# Swapping side chains in a minibinder against a bacterial DUF3224 protein

The starting design was a 65-residue, three-helix minibinder that laid its second helix across the strands of a bacterial DUF3224 domain-containing protein. All structures and binding outcomes here were computed, and none came from an assay.

Target sequence: MKATGTFELTAFDPTDLQPQPPIATALPVGVTLMTKEYAGEITGRSATLFTAAFDIAGGAGTYIAMESFEGALHGKAGAFNFVHSATTAGTDRTDEFFHIVPASGTADLAGITGTGALSVDATGTHHIWFEYELP

Starting binder: MKLREEQREILEFFYKIIEKRKNKPIDIDIAAYGIWFFYLEFKELGFEDEDIKELLKEFKKRVKI

Predicted complex (target, then binder):
């Protein structure tokens, strides 16, 4: 089953979290909290732990995000976690992965597994999809 | 406002990043990291909490996703 939607970022807030013990590299590692609101075949919200290191001026870097989603896919209500990552040299996305965390599903989404992706289009709209299975 | 050299330098870099990114689609990932980076830099360089809040609010507005 494939659920498609859009999202808007409704918050992103810095934290004081960094790797411990401190290790100085060329790109410090940080953690930002995000929230998102979803529309389309995906409805609801998510909360994200966003971990990253980027060259802010050049735009190159890598992130990994763990998110908890609460809402509905095709009208099936519940919650689950999903994880995604990408690397960029400034204008691309490489080494991408995106998957639903097994065993994290609740309610009508209990037992959910699958993959997905996200993108931004030329108008700046954020798109997301889950390709998922239910028992 | 009287600013120390390093405070002026980080502000110049902050506004340079905003200018480079305005009127262009921005990757949400770079924006999220940028918020964290400048929060930490402003805090370590002794900016007041209220000034940090206003600077980050301007960043979010100018590089809107």
């Amino acid at each position: 089953m494939k659920a498609t939607g859009t999202f808007e970022l409704t918050a992103f807030d810095p934290t004081d979290l960094q790797p411990q013990p401190p290790i100085a590299t060329a790109l410090p590692v940080g953690v930002t909290l995000m929230t998102k609101e979803y529309a389309g075949e995906i409805t609801g919200r998510s909360a994200t732990l966003f971990t990253a290191a980027f060259d802010i001026a050049g735009g190159a870097g890598t992130y990994i995000a763990m998110e908890s989603f609460e809402g509905a896919l095709h009208g099936k209500a519940g919650a689950f976690n999903f994880v995604h990552s990408a690397t960029t040299a400034g204008t691309d996305r490489t080494d991408e992965f995106f998957h639903i965390v097994p065993a994290s599903g609740t309610a009508d989404l209990a037992g959910i597994t699958g993959t997905g992706a996200l993108s931004v289009d030329a108008t700046g709209t954020h798109h997301i999809w889950f390709e998922y299975e239910l028992p | 406002m009287k600013l120390r050299e390093e405070q002026r330098e980080i502000l110049e870099f902050f506004y340079k990043i905003i200018e480079k990114r305005k009127n262009k689609p921005i990757d949400i990932d770079i924006a999220a990291y940028g918020i964290w980076f400048f929060y930490l830099e402003f805090k370590e360089l002794g900016f007041e909490d209220e000034d940090i809040k206003e600077l980050l609010k301007e960043f979010k507005k100018r590089v809107k996703i």

On the binder's helix 2, Y33 lay against target A52, A53, F54 and I56, while W36 sat by target P14 and the P28 to G30 stretch. Binder D29 and K43 formed salt bridges with target R93 and D16, respectively. Helix 1 reached the target's I56 loop, and helix 3 touched target F12. Each variant was compared with the reference, meaning the best design up to that point.

## I17L/I35Q

This pair ranked far lower than the starting design. Binder I17 had rested on target I56, and binder I35 on target F12 and P14, but the variant could not be placed reliably. A flexible, polar glutamine may have suited those rings poorly, although the leucine could also have contributed.

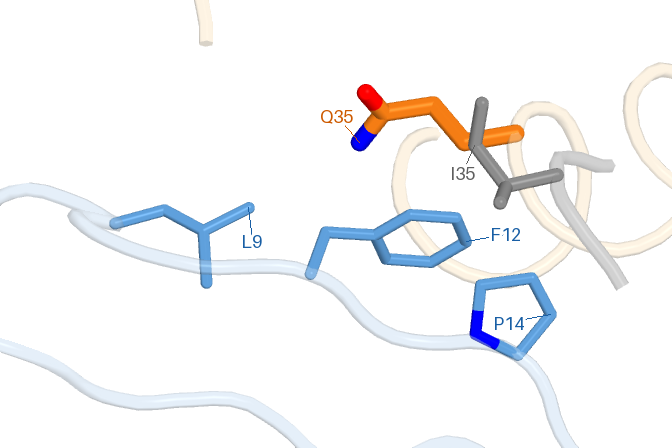
Binder swap I35Q beside target L9, F12 and P14, with the old side chain gray, the new one orange and target residues blue. Throughout, dashed lines are the polar contacts of just the one model drawn; the discussion ignores those that don't recur across predictions.

## Y33Q/L56V

Y33Q/L56V was predicted to bind worse. Binder Y33 had covered target A52 to F54 and I56 while hydrogen-bonding to the target's P28 backbone. In a shifted pose, glutamine bonded to the backbone of target T62 instead and met F50 and Y63, but lost A53 and I56. On helix 3, binder V56 sat more firmly against target P14 than leucine had. Losing the broad aromatic face was a plausible cost.

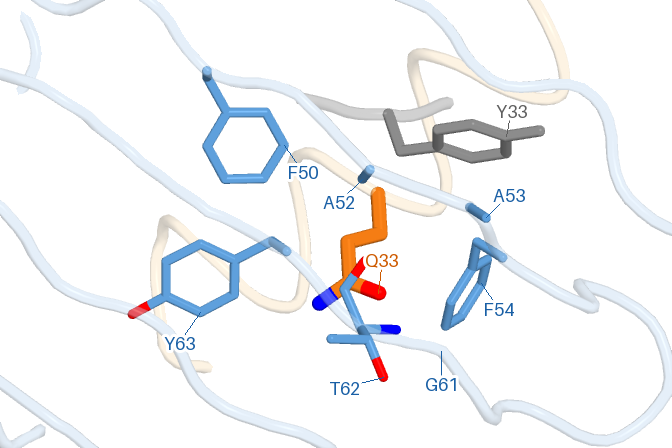
Binder swap Y33Q among target F50, A52, F54, T62 and Y63.

## A31G/Y33L

The model rated A31G/Y33L far less likely to bind. Binder A31 had only grazed target F12, and no dependable arrangement emerged for the variant. Leucine could not supply the tyrosine's hydrogen bond to target P28, and glycine tends to loosen a helix, so either swap could have hurt.

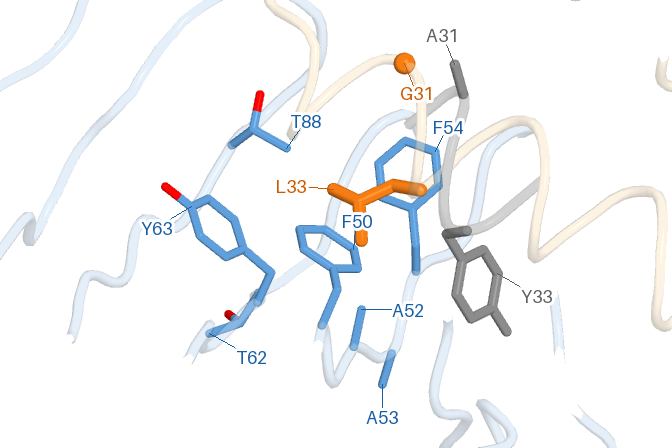
Binder swaps Y33L and A31G, with target F50, A52, A53 and F54.

## A32V/Y39W

A32V/Y39W ranked higher and became the reference. Binder A32 had touched target F50 and made a backbone hydrogen bond to target T32; valine nestled against T32, M34 and F50 on the target's strands. Binder W39 traded the tyrosine's hydrogen bond to target D16 for a broader fit along P14, T15 and D16.

The extra nonpolar surface may have outweighed losses elsewhere, including binder K43's salt bridge, but neither swap was tested alone.

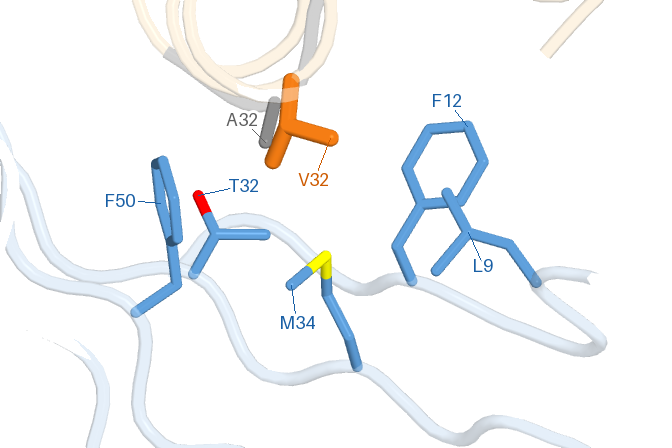
Binder swap A32V with target F12, T32, M34 and F50.

## Y33L/I65V

Predicted binding was far worse with Y33L/I65V. The reference's terminal I65 had touched target F12, and the variant had no trustworthy pose to compare. Since trimming a terminal side chain was a mild change, and Y33L had now appeared in both this drop and an earlier one, suspicion fell on the missing tyrosine.

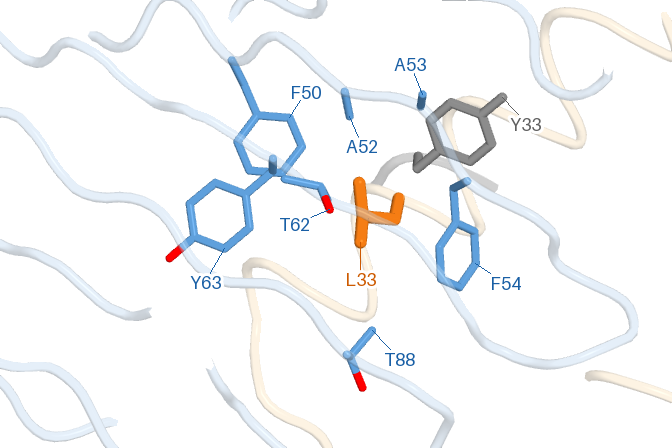
Binder swap Y33L near target F50, A52, F54 and Y63.

## I30V/L40R

This variant was predicted to bind better, and both swaps were carried forward. Binder V30 met target F54 and G59 just as isoleucine had, and R40, like leucine, only brushed target Q18. Nearby, binder V32 exchanged target T32 for F12. These small differences did not explain the gain.

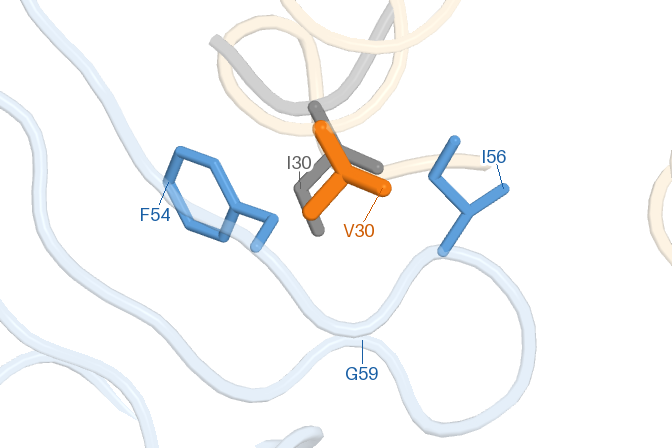
Binder swap I30V next to target F54, I56 and G59.

## F13Y/K20P/F37E/F38K

Together these swaps ranked far lower. Binder F13 and K20 had contacted target A57, binder F37 had covered target P28 and I56, and binder F38 had lain at the edge of I56. The model found no convincing placement afterward. Proline may have disrupted helix 1, and replacing phenylalanines with charges probably spoiled a nonpolar surface.

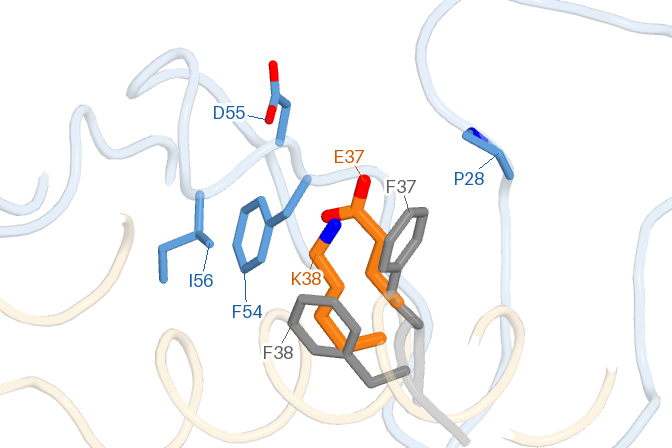
Binder swaps F37E and F38K with target P28, F54, D55 and I56.

## I35H/R40P

I35H/R40P was far less likely to bind, by the model. Binder I35 had leaned on target F12, and binder R40 had hardly reached target Q18; their replacements could not be located with confidence. Proline lacks the backbone NH that a helix needs, so it may have distorted the main contact helix. This pair could not reveal the histidine's own effect.

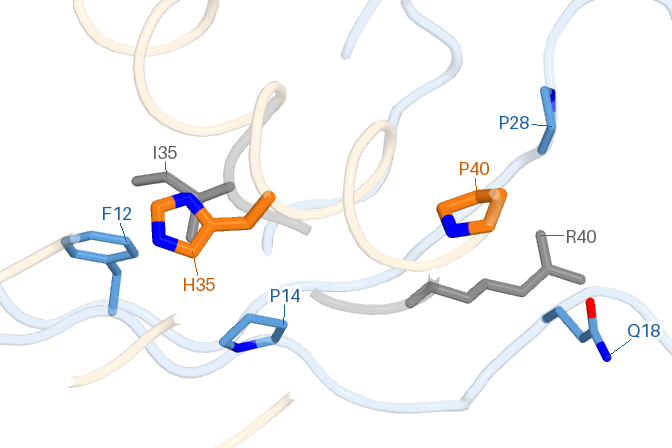
Binder swaps I35H and R40P with target F12, P14, Q18 and P28.

## I28T/D29E

I28T/D29E ranked about level with the reference and was not kept. Binder E29 preserved the aspartate's salt bridge to target R93 and its contacts with F54 and Y63, adding F50. Binder T28 held target H126 but lost L9, which binder I65 picked up. The small gains and losses may have cancelled.

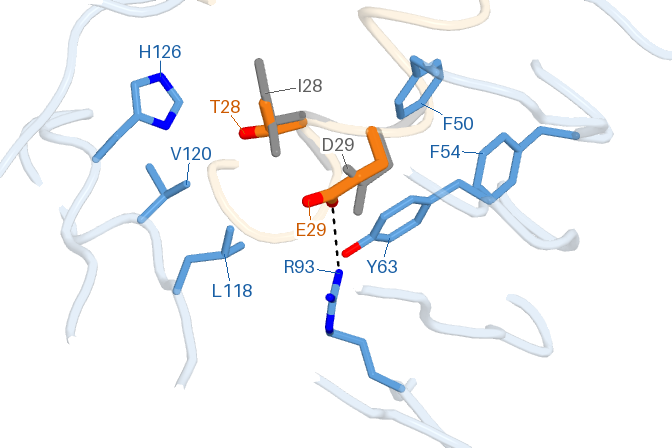
Binder swaps D29E and I28T with target F50, Y63, R93 and H126.

## R21W/D29Y/I35H/K43R

This set ranked higher and replaced the reference. The largest contact change was at binder position 29. Aspartate had touched target F54 and Y63 and paired with R93, whereas tyrosine reached among target M34, K36, F50, Y63, H84 and L118 and hydrogen-bonded to K36. Binder D27 took over the bridge to target R93.

Binder W21 lay on target I56, where arginine had bonded to the backbone. Binder H35 kept target F12 and added P14, and binder R43 paired with target D16, as lysine did in the outgoing reference. Filling a largely nonpolar pocket with tyrosine looked the likeliest benefit, though it was not isolated. Histidine's acceptance here also pointed to proline as the trouble in I35H/R40P.

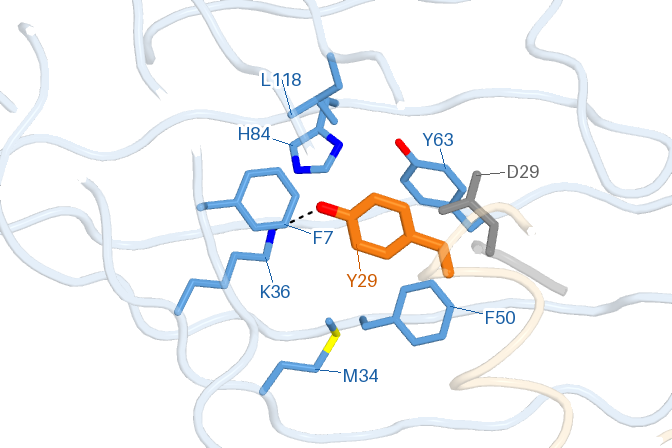
Binder swap D29Y among target M34, K36, F50, Y63, H84 and L118.

## F13L/Y29D/V32A/R40Y

The model predicted worse binding for this combination. Binder D29 regained target R93 but withdrew from M34, K36, H84 and L118, and binder A32 retained only target F50. Binder L13 lost the phenylalanine's hold on target I56 and A57. Binder Y40 settled more closely on target Q18 and P28, apparently too little to repay the lost packing.

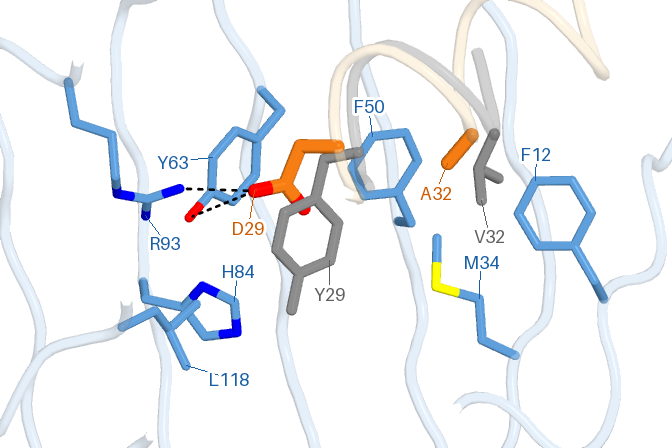
Binder swaps Y29D and V32A with target F12, M34, F50, Y63 and R93.

## I28L/F37Y

The ranking was essentially unchanged by I28L/F37Y, so the reference stayed. Binder L28 still met target F7, L9 and H126, and binder Y37 still covered target P28 and I56. Both sites seemed to tolerate a close relative of similar size.

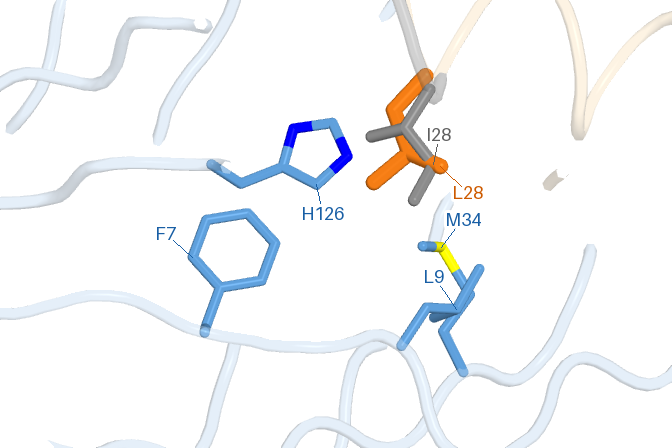
Binder swap I28L beside target F7, L9, M34 and H126.

## V30Q/Y33V/G34L/W39D

This variant ranked far lower. Binder V33 kept target F50 and F54 but lost A52, A53, I56 and the P28 hydrogen bond. Binder D39 scarcely reached target P14, where tryptophan had spanned P14 to D16.

Binder Q30 added hydrogen bonds to the backbones of target G59 and G90. Binder L34 pressed on target I56, which glycine had only skimmed, while binder I17, K20 and W21 lost their contacts with that loop. The new contacts apparently could not replace the aromatic coverage and the grip of helix 1.

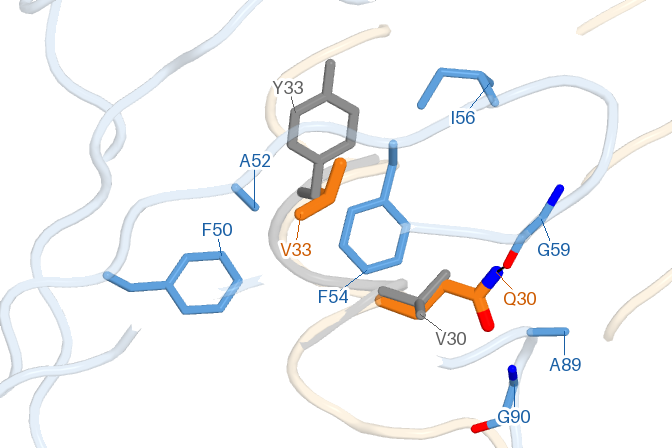
Binder swaps Y33V and V30Q with target F50, F54, G59 and G90.

## P25Y/I28F

With P25Y/I28F, the design was predicted to bind far worse. Binder loop position 25 stayed peripheral, near target V120, while binder F28 kept target L9 and H126 but lost F7. The pose moved, separating binder Y29 from target H84 and L118, and binder V32 from target M34. Phenylalanine may have been too bulky, or the binder's loop may have needed proline's rigidity.

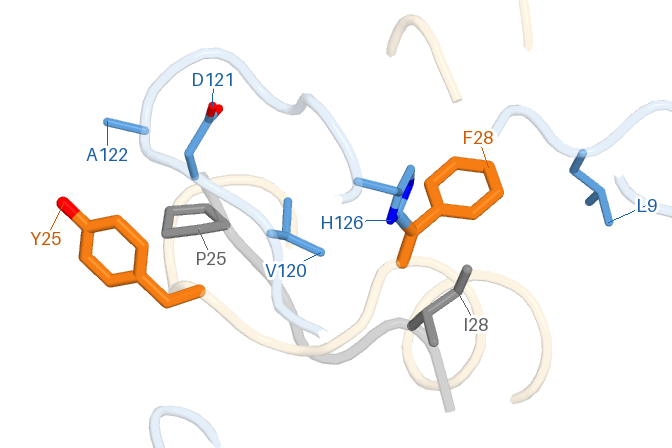
Binder swaps P25Y and I28F near target L9, V120 and H126, with the old binder laid onto the new pose.

## Y33W/G34M

Y33W/G34M was less likely to bind, by the model. Binder W33 covered the same target residues as tyrosine, but its hydrogen bond moved from the backbone of target P28 to that of A52. Binder I26 and I28 gained backbone hydrogen bonds to target H126.

Binder M34 settled on target I56, while binder K20 and W21 let go of that loop. The resemblance to the G34L variant suggested that a large side chain here competed with helix 1, though both variants also changed position 33.

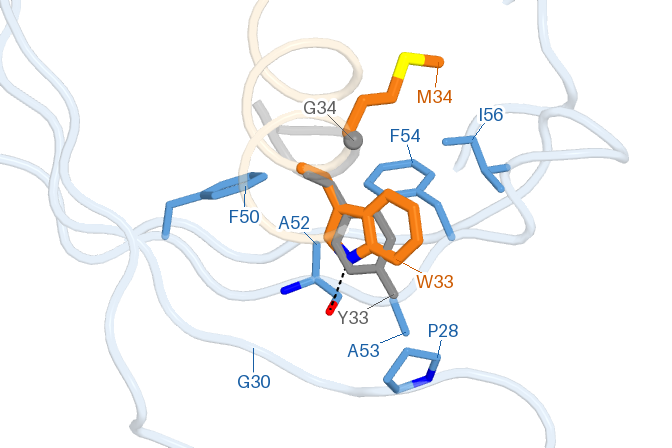
Binder swaps Y33W and G34M with target P28, A52, F54 and I56.

## Y29I/R43Y

Y29I/R43Y ranked far lower than the reference. Binder Y29 had filled the pocket by target K36, and binder R43 had paired with target D16. No reliable complex was obtained, but isoleucine lacked tyrosine's reach and hydroxyl, and Y43 lacked the positive charge, so both swaps may have mattered.

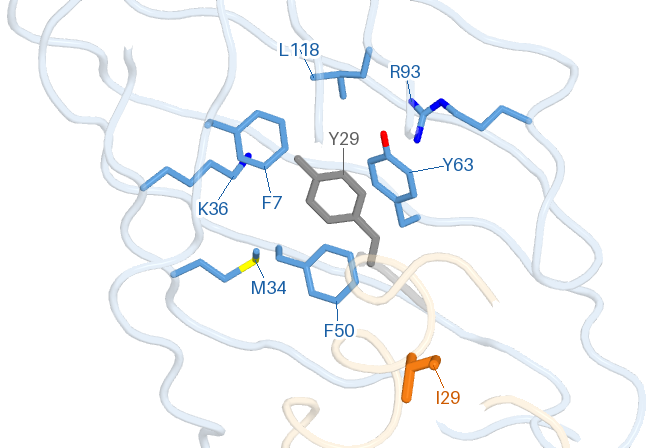
Binder swap Y29I near target M34, K36, F50 and Y63, with the variant laid onto the earlier design's pose.

## The best design and what the predictions favored

The best design was the reference established by R21W/D29Y/I35H/K43R, which also carried A32V/Y39W and I30V/L40R. It ranked far higher than the start, and its interface was modelled with confidence.

Final binder: MKLREEQREILEFFYKIIEKWKNKPIDIYVAVYGHWFFWREFRELGFEDEDIKELLKEFKKRVKI

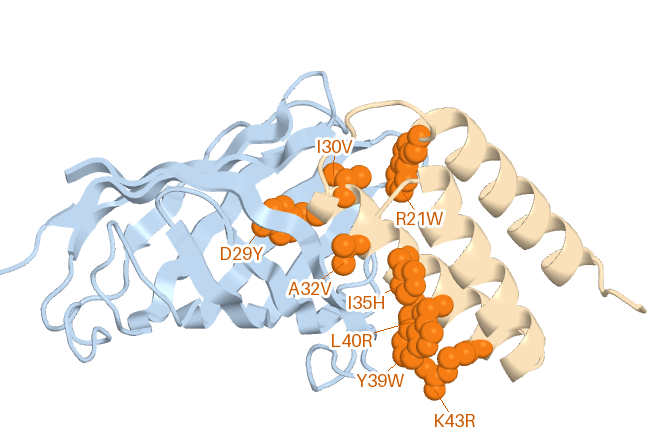
The whole final complex, with the target pale blue, the binder pale orange and side chains that differ from the start as orange spheres.

The predictions favored an intact helix 2 presenting aromatic side chains that could also hydrogen-bond. Binder Y29 filled the pocket by target K36, Y33 lay across target A52 to F54, and W36 and W39 covered the region around target P14. Every variant that replaced Y33 ranked lower, though always alongside other swaps; W36 was never varied.

Between those rings, the model favored moderate aliphatic residues on the binder: isoleucine or leucine at 28, and valine at 30 and 32. Binder position 35 accepted isoleucine or histidine, and 37 accepted phenylalanine or tyrosine. At the edges, the favored design set nonpolar helix 1 residues against target I56, an acid near target R93 and a base near target D16.

The binder changes to avoid, judging from combined swaps, were prolines or new glycines in helices, bulk at 34, aromatics at 25 and 28 together, smaller side chains in place of Y29 or Y33, and acids in place of the rings at 37 and 39.